Target, a bacterial DUF4326 domain-containing protein: MPKRVQLKRTKGWKKPPECVVVARPTVFGNPWSLKDATASGLFTPEGAAEICVNEFRAWLTRDQSLPICRESEILVRLKSRRDELLKHLPELKGRDLACWCPEGSPCHADVLLEMANRE

Starting nanobody, numbered sequentially along the chain: QVQLQESGGGLVQAGGSLRLSCAASGSTSGLRYTGWYRQAPGKQRELLASIYYGGYIHYADSVKDRFTISRDNAKNTVYLQINSLKPEDTAVYYCNSVTLYGPWDYDPYWGQGTQVTVSS

Structure prediction before any mutation:
């Protein structure tokens, strides 16, 4: 079963060759940034992480989470980015996905694992 | 625009309980997050509890055994049940709800507050 793999910077650690990186700046990166959510001052770090993942999920499913289009340029960019991600999503089928998120923490890679391996 | 109205405050004896309500009206479909805060005179506003659409809930350590946050989605209302009240819980309690439009394009909305006064 495909799983998450945590990217590490420790000496000697190597990404498994069959593993696909889904962190930024890849096409699979989450536009809802934990850094930006945390910088807002409105959310706890834990809440920010959950919000980022849940908004990513809503964005990629047919149940859109963007009920108000405030700026058309942002909406167009998000739609284009979503289409590009979905175009490449089949490449993830059966593959382990690598991201920086600590094991057990909310991560957009879980959303991608679900969607890419659904049939 | 979203309007928030807090209610349920009042005067209560130590050991008592209240249920605070944060009712949202207006353009509420974009709301994703509500936090309950309080501010006592001369003190900084502090976060007590928060709830994200989809059920994620966080509590400040100082209140997690006594306070419970919940949401009635059909009524666009977030509640804070505050139990075992102490004189140090005396404050104005505020709700803050946030509309998310996209990656960190958002509007926070604040209610006017409801006073909770706990007598010994």
């Amino acid at each position: 079963m495909p799983k998450r793999v945590q990217l590490k910077r420790t000496k000697g650690w190597k990404k498994p060759p069959e593993c696909v990186v889904v962190a930024r700046p890849t096409v699979f990166g989450n536009p809802w940034s934990l850094k930006d959510a945390t910088a807002s001052g409105l959310f706890t770090p834990e809440g920010a992480a959950e919000i980022c993942v849940n908004e990513f999920r809503a964005w990629l499913t047919r149940d859109q989470s963007l009920p108000i289009c405030r700026e058309s340029e942002i909406l167009v960019r998000l739609k284009s980015r979503r289409d590009e991600l979905l175009k490449h999503l089949p490449e993830l089928k059966g593959r382990d996905l690598a991201c920086w998120c600590p094991e057990g923490s909310p991560c957009h890679a879980d959303v991608l694992l679900e969607m890419a391996n659904r049939e | 625009q979203v309007q928030l109205q807090e209610s349920g405050g009042g005067l209560v004896q130590a050991g008592g309980s209240l249920r605070l309500s944060c009712a949202a009206s207006g353009s509420t479909s974009g709301l994703r997050y509500t936090g309950w805060y309080r501010q006592a005179p001369g003190k900084q506003r502090e976060l007590l509890a928060s709830i994200y659409y989809g059920g994620y809930i966080h509590y400040a350590d100082s209140v997690k055994d006594r306070f419970t946050i919940s949401r009635d989605n059909a009524k666009n209302t977030v509640y804070l049940q505050i139990n075992s009240l102490k004189p140090e819980d005396t404050a104005v309690y505020y709700c803050n709800s946030v509309t998310l439009y996209g990656p960190w394009d958002y509007d926070p909305y604040w209610g006017q507050g409801t006073q909770v006064t706990v007598s010994s």

All structures and binding changes were predicted computationally, and none was confirmed by measurement.

## Step 1: Position 100

Binder leucine 100, which lay against target Glu55, was mutated to isoleucine. Predicted binding was stronger than for the starting design, and the variant became the template for further mutations. Ile100 kept that contact and added target Ile51, suggesting that its branching suited this nonpolar spot.

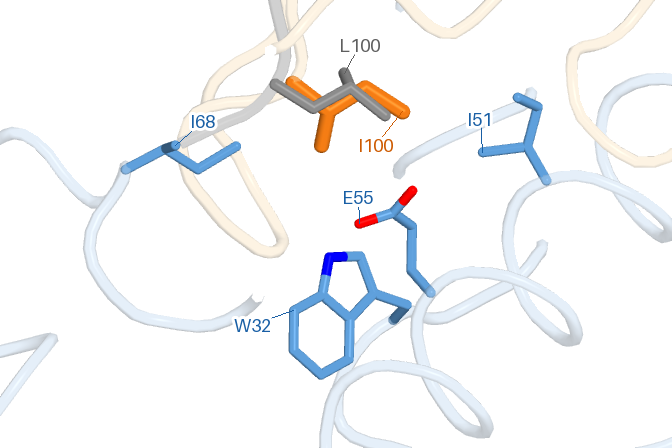
Leucine 100 (gray) to isoleucine (orange), with target Trp32, Ile51, Glu55 and Ile68 (blue). The close-ups each come from a single predicted structure, whose polar contacts are dashed; the text counts only contacts that most of the models share.

## Step 2: Positions 33, 52 and 100

Tyrosine 33 to histidine, tyrosine 52 to threonine and isoleucine 100 to methionine replaced residues that together covered target Phe43, Gly47, Ile51 and Glu55. Computed binding strength seemed far lower than the template's. No reliable binding arrangement emerged. Lost aromatic packing may have contributed, but no mutation was isolated.

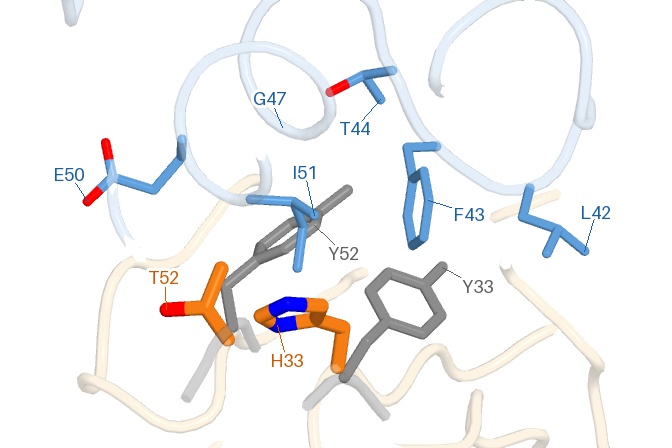
Tyrosine 52 to threonine and tyrosine 33 to histidine, overlaid on the template's pose near target Phe43, Gly47 and Ile51.

## Step 3: Positions 101 and 103

Tyrosine 101, against target Arg70, became aspartate, and proline 103, against target Pro31, Trp32 and Leu78, became threonine. The predicted change in binding was a large decrease. The binder could not be placed with confidence, possibly because polar side chains replaced rings that supplied packing.

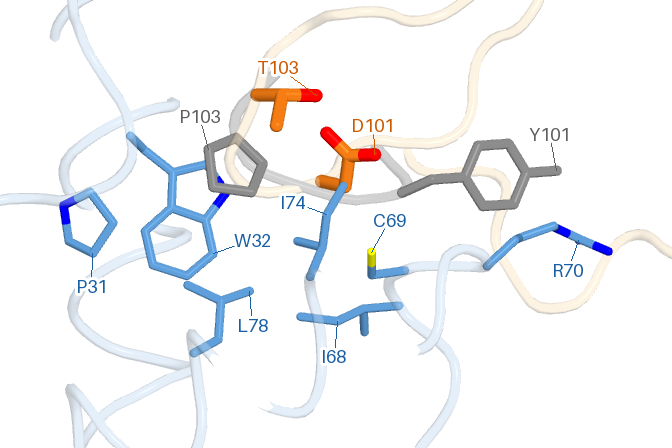
Tyrosine 101 to aspartate and proline 103 to threonine, with target Pro31, Trp32, Arg70 and Leu78.

## Step 4: Positions 33 and 107

Tyrosine 33, which touched target Phe43, was mutated to asparagine, and aspartate 107, salt-bridged to target Arg70, to glutamate. With these introduced, the modelled complex was tighter, and both were kept. Asn33 met target Ile51, and Glu107 preserved the bridge. Binder Arg32 left target Glu55 for Leu66, while binder Tyr53 reached target Asp63 and Leu66. This rearrangement may have helped, though neither mutation could be credited alone.

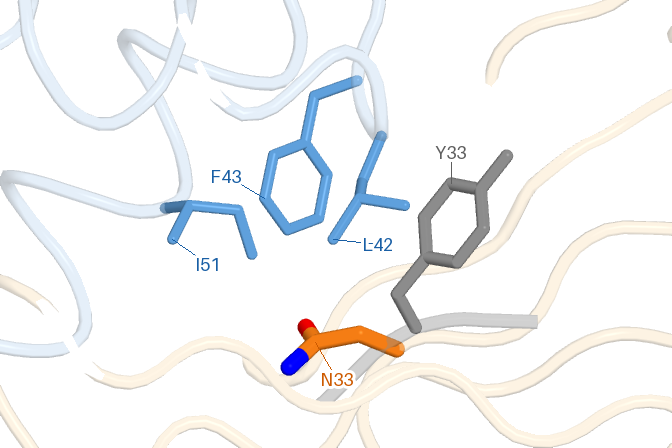
Tyrosine 33 to asparagine, with target Leu42, Phe43 and Ile51.

## Step 5: Position 54

Glycine 54, which only grazed target Asn54, was mutated to threonine. The binder was predicted to bind more readily and became the template. Thr54 hydrogen-bonded to target Glu50 and lay against Glu50 and Ile51. Its hydroxyl and methyl groups probably matched this part-charged, part-nonpolar helix face.

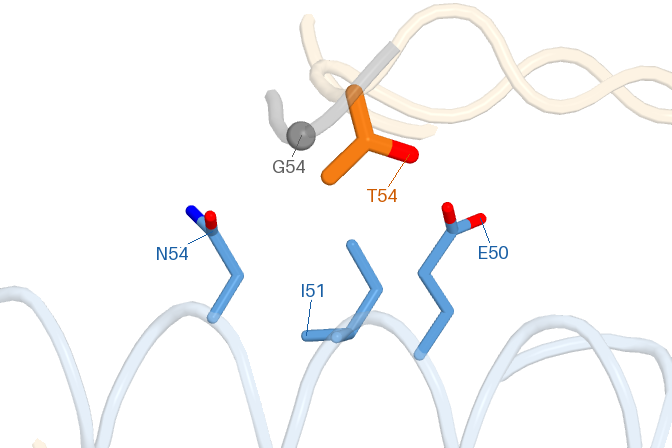
Glycine 54 to threonine, with target Glu50, Ile51 and Asn54.

## Step 6: Positions 53, 98 and 101

This step combined tyrosine 53 to valine, valine 98 to glutamate and tyrosine 101 to glutamate. Tyr53 had contacted target Ile51, Asn54 and Glu55; Val98, target Leu42 and Phe43; and Tyr101, target Arg70. Against the template, predicted binding was far weaker. No dependable complex was obtained. Placing a charge against the hydrophobic Leu42 and Phe43 was one plausible cause.

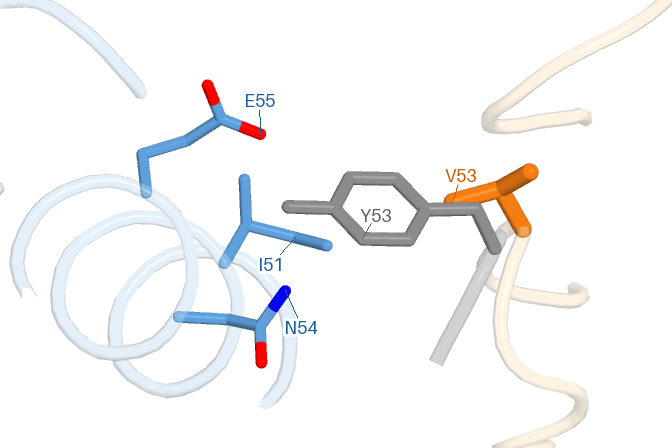
Tyrosine 53 to valine, overlaid on the template's pose near target Ile51, Asn54 and Glu55.

## Step 7: Positions 33, 58 and 104

Asparagine 33, now on target Leu42, became phenylalanine; histidine 58, on target Thr44, became asparagine; and tryptophan 104, on target Pro31, Ile74, Arg77 and Leu78, became isoleucine. Modelled affinity appeared much lower than the template's. The binder shifted: Phe33 met target Phe43 and Ile51, Asn58 made only marginal contact, and Ile104 moved to target Asp36. Losing the broad tryptophan ring may have contributed.

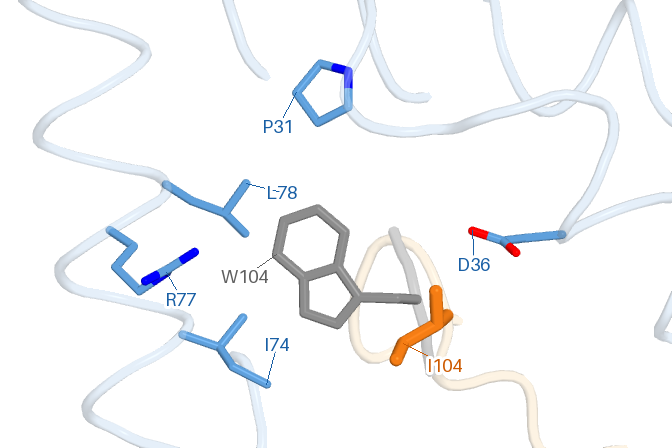
Tryptophan 104 to isoleucine, with target Pro31, Asp36, Ile74, Arg77 and Leu78.

## Step 8: Positions 30, 99 and 100

Glycine 30 to tyrosine, threonine 99 to alanine and isoleucine 100 to leucine were made together. Gly30 and Thr99 had lacked stable contacts, and Ile100 by now only brushed the target. The computed change in binding was an increase, and all three were carried forward. Tyr30 covered target Pro67, Cys69 and Arg70, Leu100 touched target Glu55, and Ala99 remained unengaged. The added aromatic packing may have outweighed the loss of salt bridges from binder Asp105 and Glu107 to target Arg70.

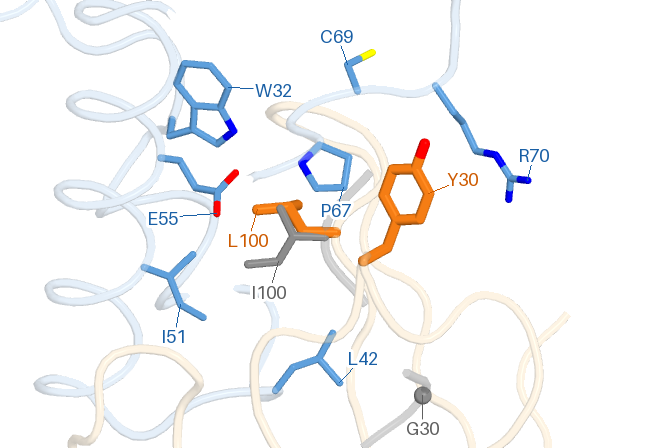
Isoleucine 100 to leucine and glycine 30 to tyrosine, with target Glu55, Pro67, Cys69 and Arg70.

## Step 9: Positions 30 and 52

Tyrosine 30, on the target's Pro67 loop, was mutated to histidine, and tyrosine 52 to asparagine. Tyr52 had contacted target Phe43, Gly47 and Ile51 and hydrogen-bonded to the Thr44 backbone. With both introduced, the predicted complex was much weaker. His30 touched only target Ile68, and Asn52 only target Ile51, suggesting that the smaller residues could not span these surfaces.

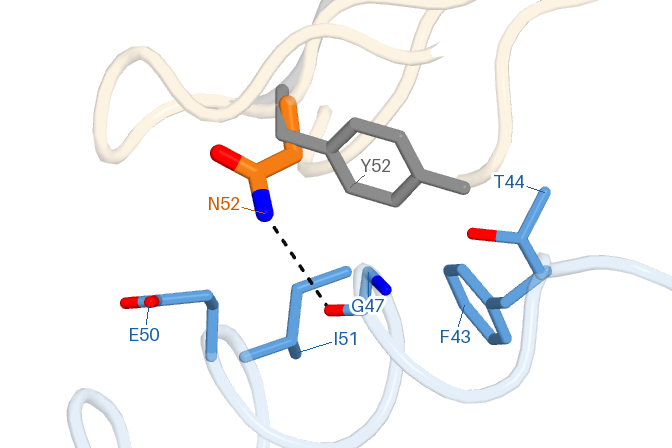
Tyrosine 52 to asparagine, with target Phe43, Thr44, Gly47 and Ile51.

## Step 10: Position 56

Tyrosine 56, which rested on target Glu46, Gly47 and Glu50, was mutated to arginine. The binder was predicted to bind less readily than the template. Arg56 formed a salt bridge with target Glu50, but the binder moved and its Tyr30 left target Pro67 and Arg70. Charge pairing apparently could not replace a flat ring on this helix.

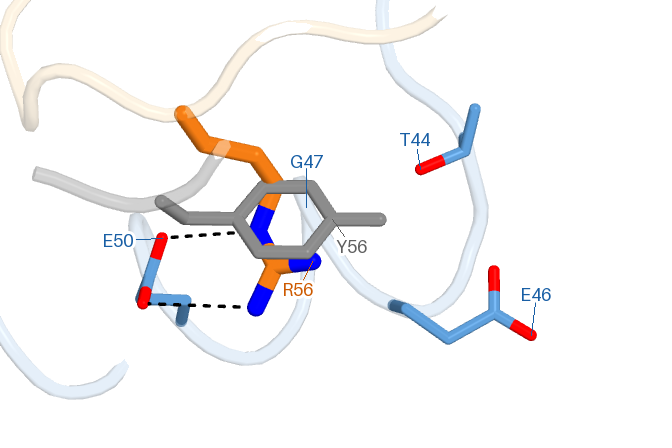
Tyrosine 56 to arginine, with target Glu46, Gly47 and Glu50.

## Step 11: Positions 58, 101 and 103

Histidine 58, on target Thr44, became tryptophan; tyrosine 101, on target Arg70, became histidine; and proline 103, on target Pro31, Trp32 and Leu78, became valine. Computed binding was weaker than the template's. Each replacement kept the same partners, although binder Trp104 lost target Ile74. The contacts did not clearly explain the decline.

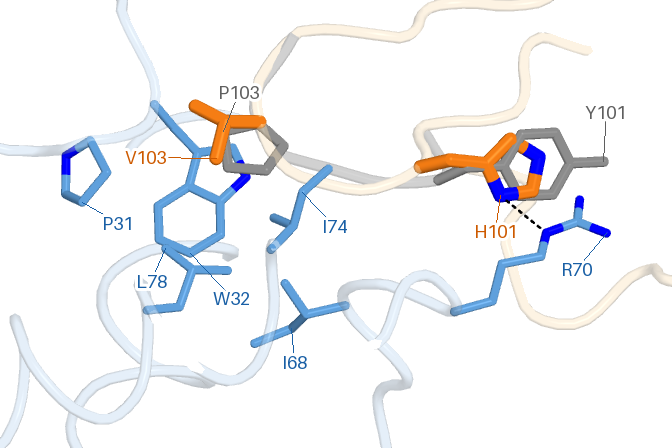
Proline 103 to valine and tyrosine 101 to histidine, with target Pro31, Trp32, Arg70 and Leu78.

## Step 12: Position 54

Threonine 54, which hydrogen-bonded to target Glu50 and touched target Asn54, was reverted to glycine. Predicted binding strength seemed far below the template's. The hydrogen bond disappeared and the binder shifted. Together with step 5, this suggested that threonine anchored CDR2 to the helix.

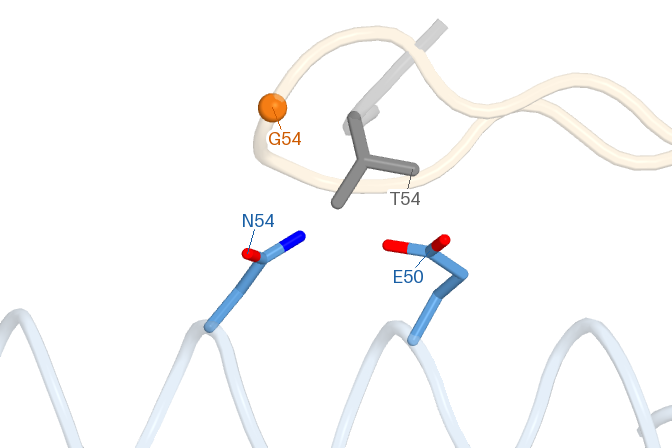
Threonine 54 to glycine, with target Glu50 and Asn54.

## Step 13: Positions 28 and 53

Threonine 28, without a lasting contact, was mutated to isoleucine, and tyrosine 53 to serine. Tyr53 had touched target Ile51 and Leu66 and hydrogen-bonded to target Asn54 and Glu55. Essentially no change in binding was predicted, and the template was retained. Ile28 found no partner and Ser53 only skimmed the helix, so the tyrosine's contacts may have contributed little overall.

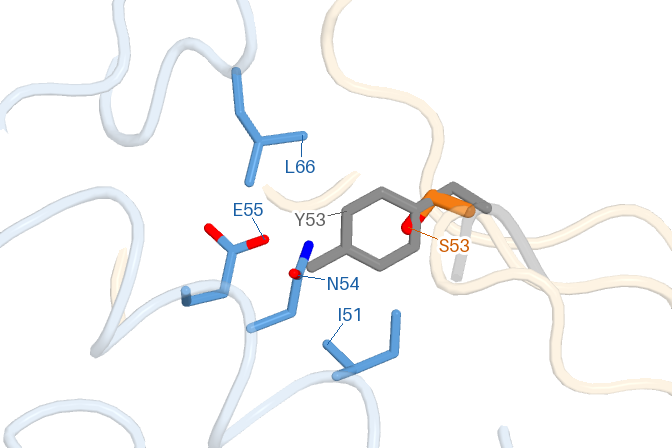
Tyrosine 53 to serine, with target Ile51, Asn54, Glu55 and Leu66.

## Step 14: Position 101

Tyrosine 101, which lay against target Arg70 and shared a backbone hydrogen bond with it, was mutated to phenylalanine. The modelled complex was then far weaker than the template's. The binder shifted, and Phe101 left target Arg70 for Pro67. The hydroxyl may have helped position the loop, though its removal did not directly explain losing a backbone bond.

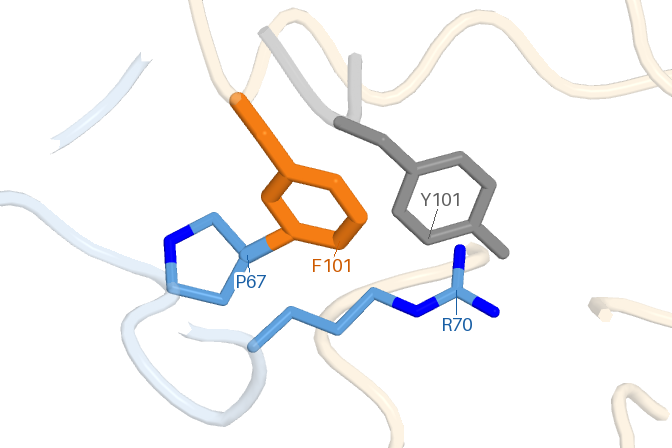
Tyrosine 101 to phenylalanine, with target Pro67 and Arg70.

## Step 15: Position 30

Tyrosine 30, spanning target Pro67, Cys69 and Arg70, was mutated to asparagine. The binder was expected to engage the target less readily. Asn30 reached only target Ile68. Binder Asp105 and Glu107 regained their salt bridges to target Arg70, as in step 9, but these apparently did not compensate for the ring.

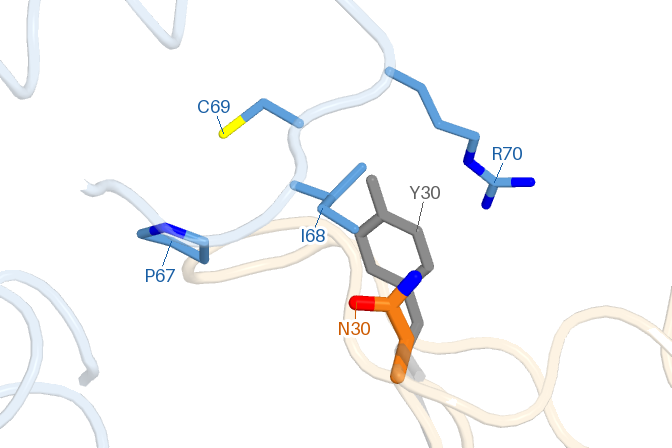
Tyrosine 30 to asparagine, with target Pro67, Ile68, Cys69 and Arg70.

## Step 16: Positions 32 and 103

Arginine 32 and proline 103 were both mutated to isoleucine. Arg32 had touched target Ile51 and Leu66, salt-bridged Glu55 and hydrogen-bonded to the Pro67 backbone; Pro103 had rested on target Pro31, Trp32 and Leu78. Relative to the template, predicted binding was weaker. Ile32 met target Phe43 and Ile51, while Ile103 exchanged target Pro31 for Ile74. Losing arginine's polar bonds or proline's rigidity could have been responsible.

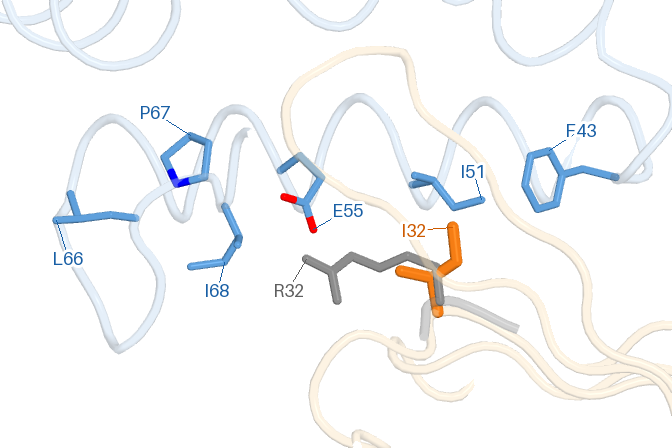
Arginine 32 to isoleucine, with target Phe43, Ile51, Glu55, Leu66 and Pro67.

## Step 17: Positions 33 and 100

Asparagine 33, now against target Phe43, became aspartate, and leucine 100, against target Glu55, became tryptophan. Computed affinity appeared much lower than the template's. Asp33 kept its partner, and Trp100 added target Trp32, Ala37, Phe43, Ile51 and Cys52. Crowding, a charge beside Phe43, or repulsion as binder Asp105 neared target Glu71 may have outweighed the extra packing.

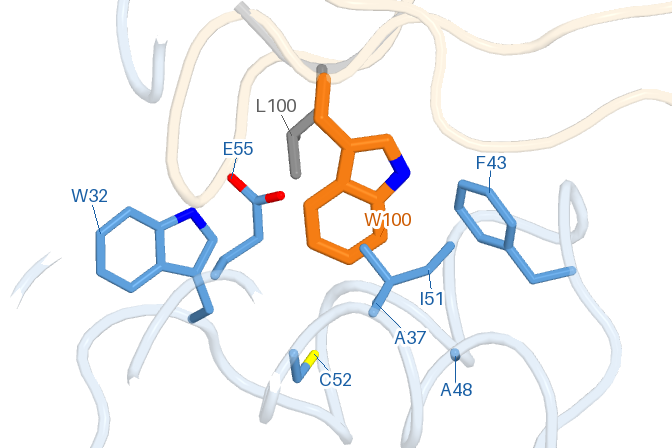
Leucine 100 to tryptophan, with target Trp32, Ala37, Phe43, Ile51, Cys52 and Glu55.

## Step 18: Position 102

Glycine 102, in faint contact with target Trp32, Ile68 and Cys69, was mutated to leucine. A large decrease in binding was predicted. Leu102 met target Pro67 and Ile74, the binder moved, and its Ser29 and Tyr30 lost Pro67. The added bulk probably displaced CDR1 or distorted the CDR3 loop.

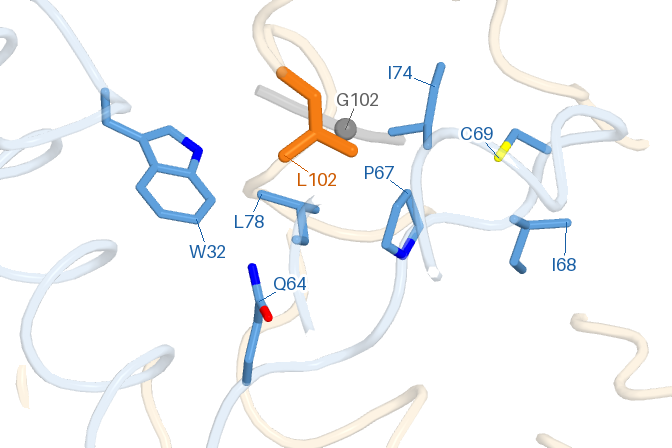
Glycine 102 to leucine, with target Trp32, Pro67, Ile68, Cys69 and Ile74.

## Final design and target preferences

The best design was the template from step 8: QVQLQESGGGLVQAGGSLRLSCAASGSTSYLRNTGWYRQAPGKQRELLASIYYTGYIHYADSVKDRFTISRDNAKNTVYLQINSLKPEDTAVYYCNSVALYGPWDYEPYWGQGTQVTVSS

It carried glycine 30 to tyrosine, tyrosine 33 to asparagine, glycine 54 to threonine, threonine 99 to alanine and aspartate 107 to glutamate, with position 100 back at leucine. Its interface was modelled confidently, and its predicted binding was far stronger than the starting design's.

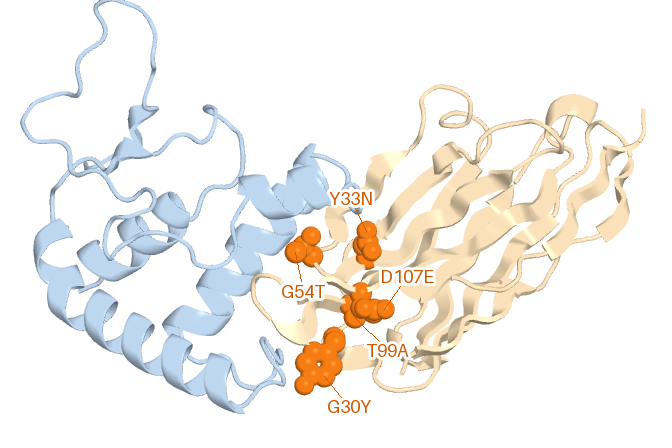
The final complex, with the target pale blue, the binder pale orange and side chains differing from the start as orange spheres.

Along the target surface from Phe43 to Glu55, the predictions favored a small hydrogen-bonding threonine at binder position 54 and a flat tyrosine at 56. On the target loop from Pro67 to Arg70, they favored tyrosines at 30 and 101, with glycine at 102. Single mutations supported each of these choices.

Combined mutations gave less certain support for binder Tyr52 across target Phe43 and Ile51, Arg32 paired with target Glu55, a neutral Asn33, and leucine or isoleucine at 100. They also pointed to nonpolar packing by Val98 on target Leu42 and Phe43, and by Pro103 and Trp104 around target Trp32, Ile74 and Leu78. Position 53 appeared more tolerant.

The predictions disfavored shrinking the key aromatic residues, removing the hydroxyl at 101, adding bulk at 102 and, more tentatively, placing acids beside target Phe43. Salt bridges gained at the expense of ring packing did not improve predicted binding.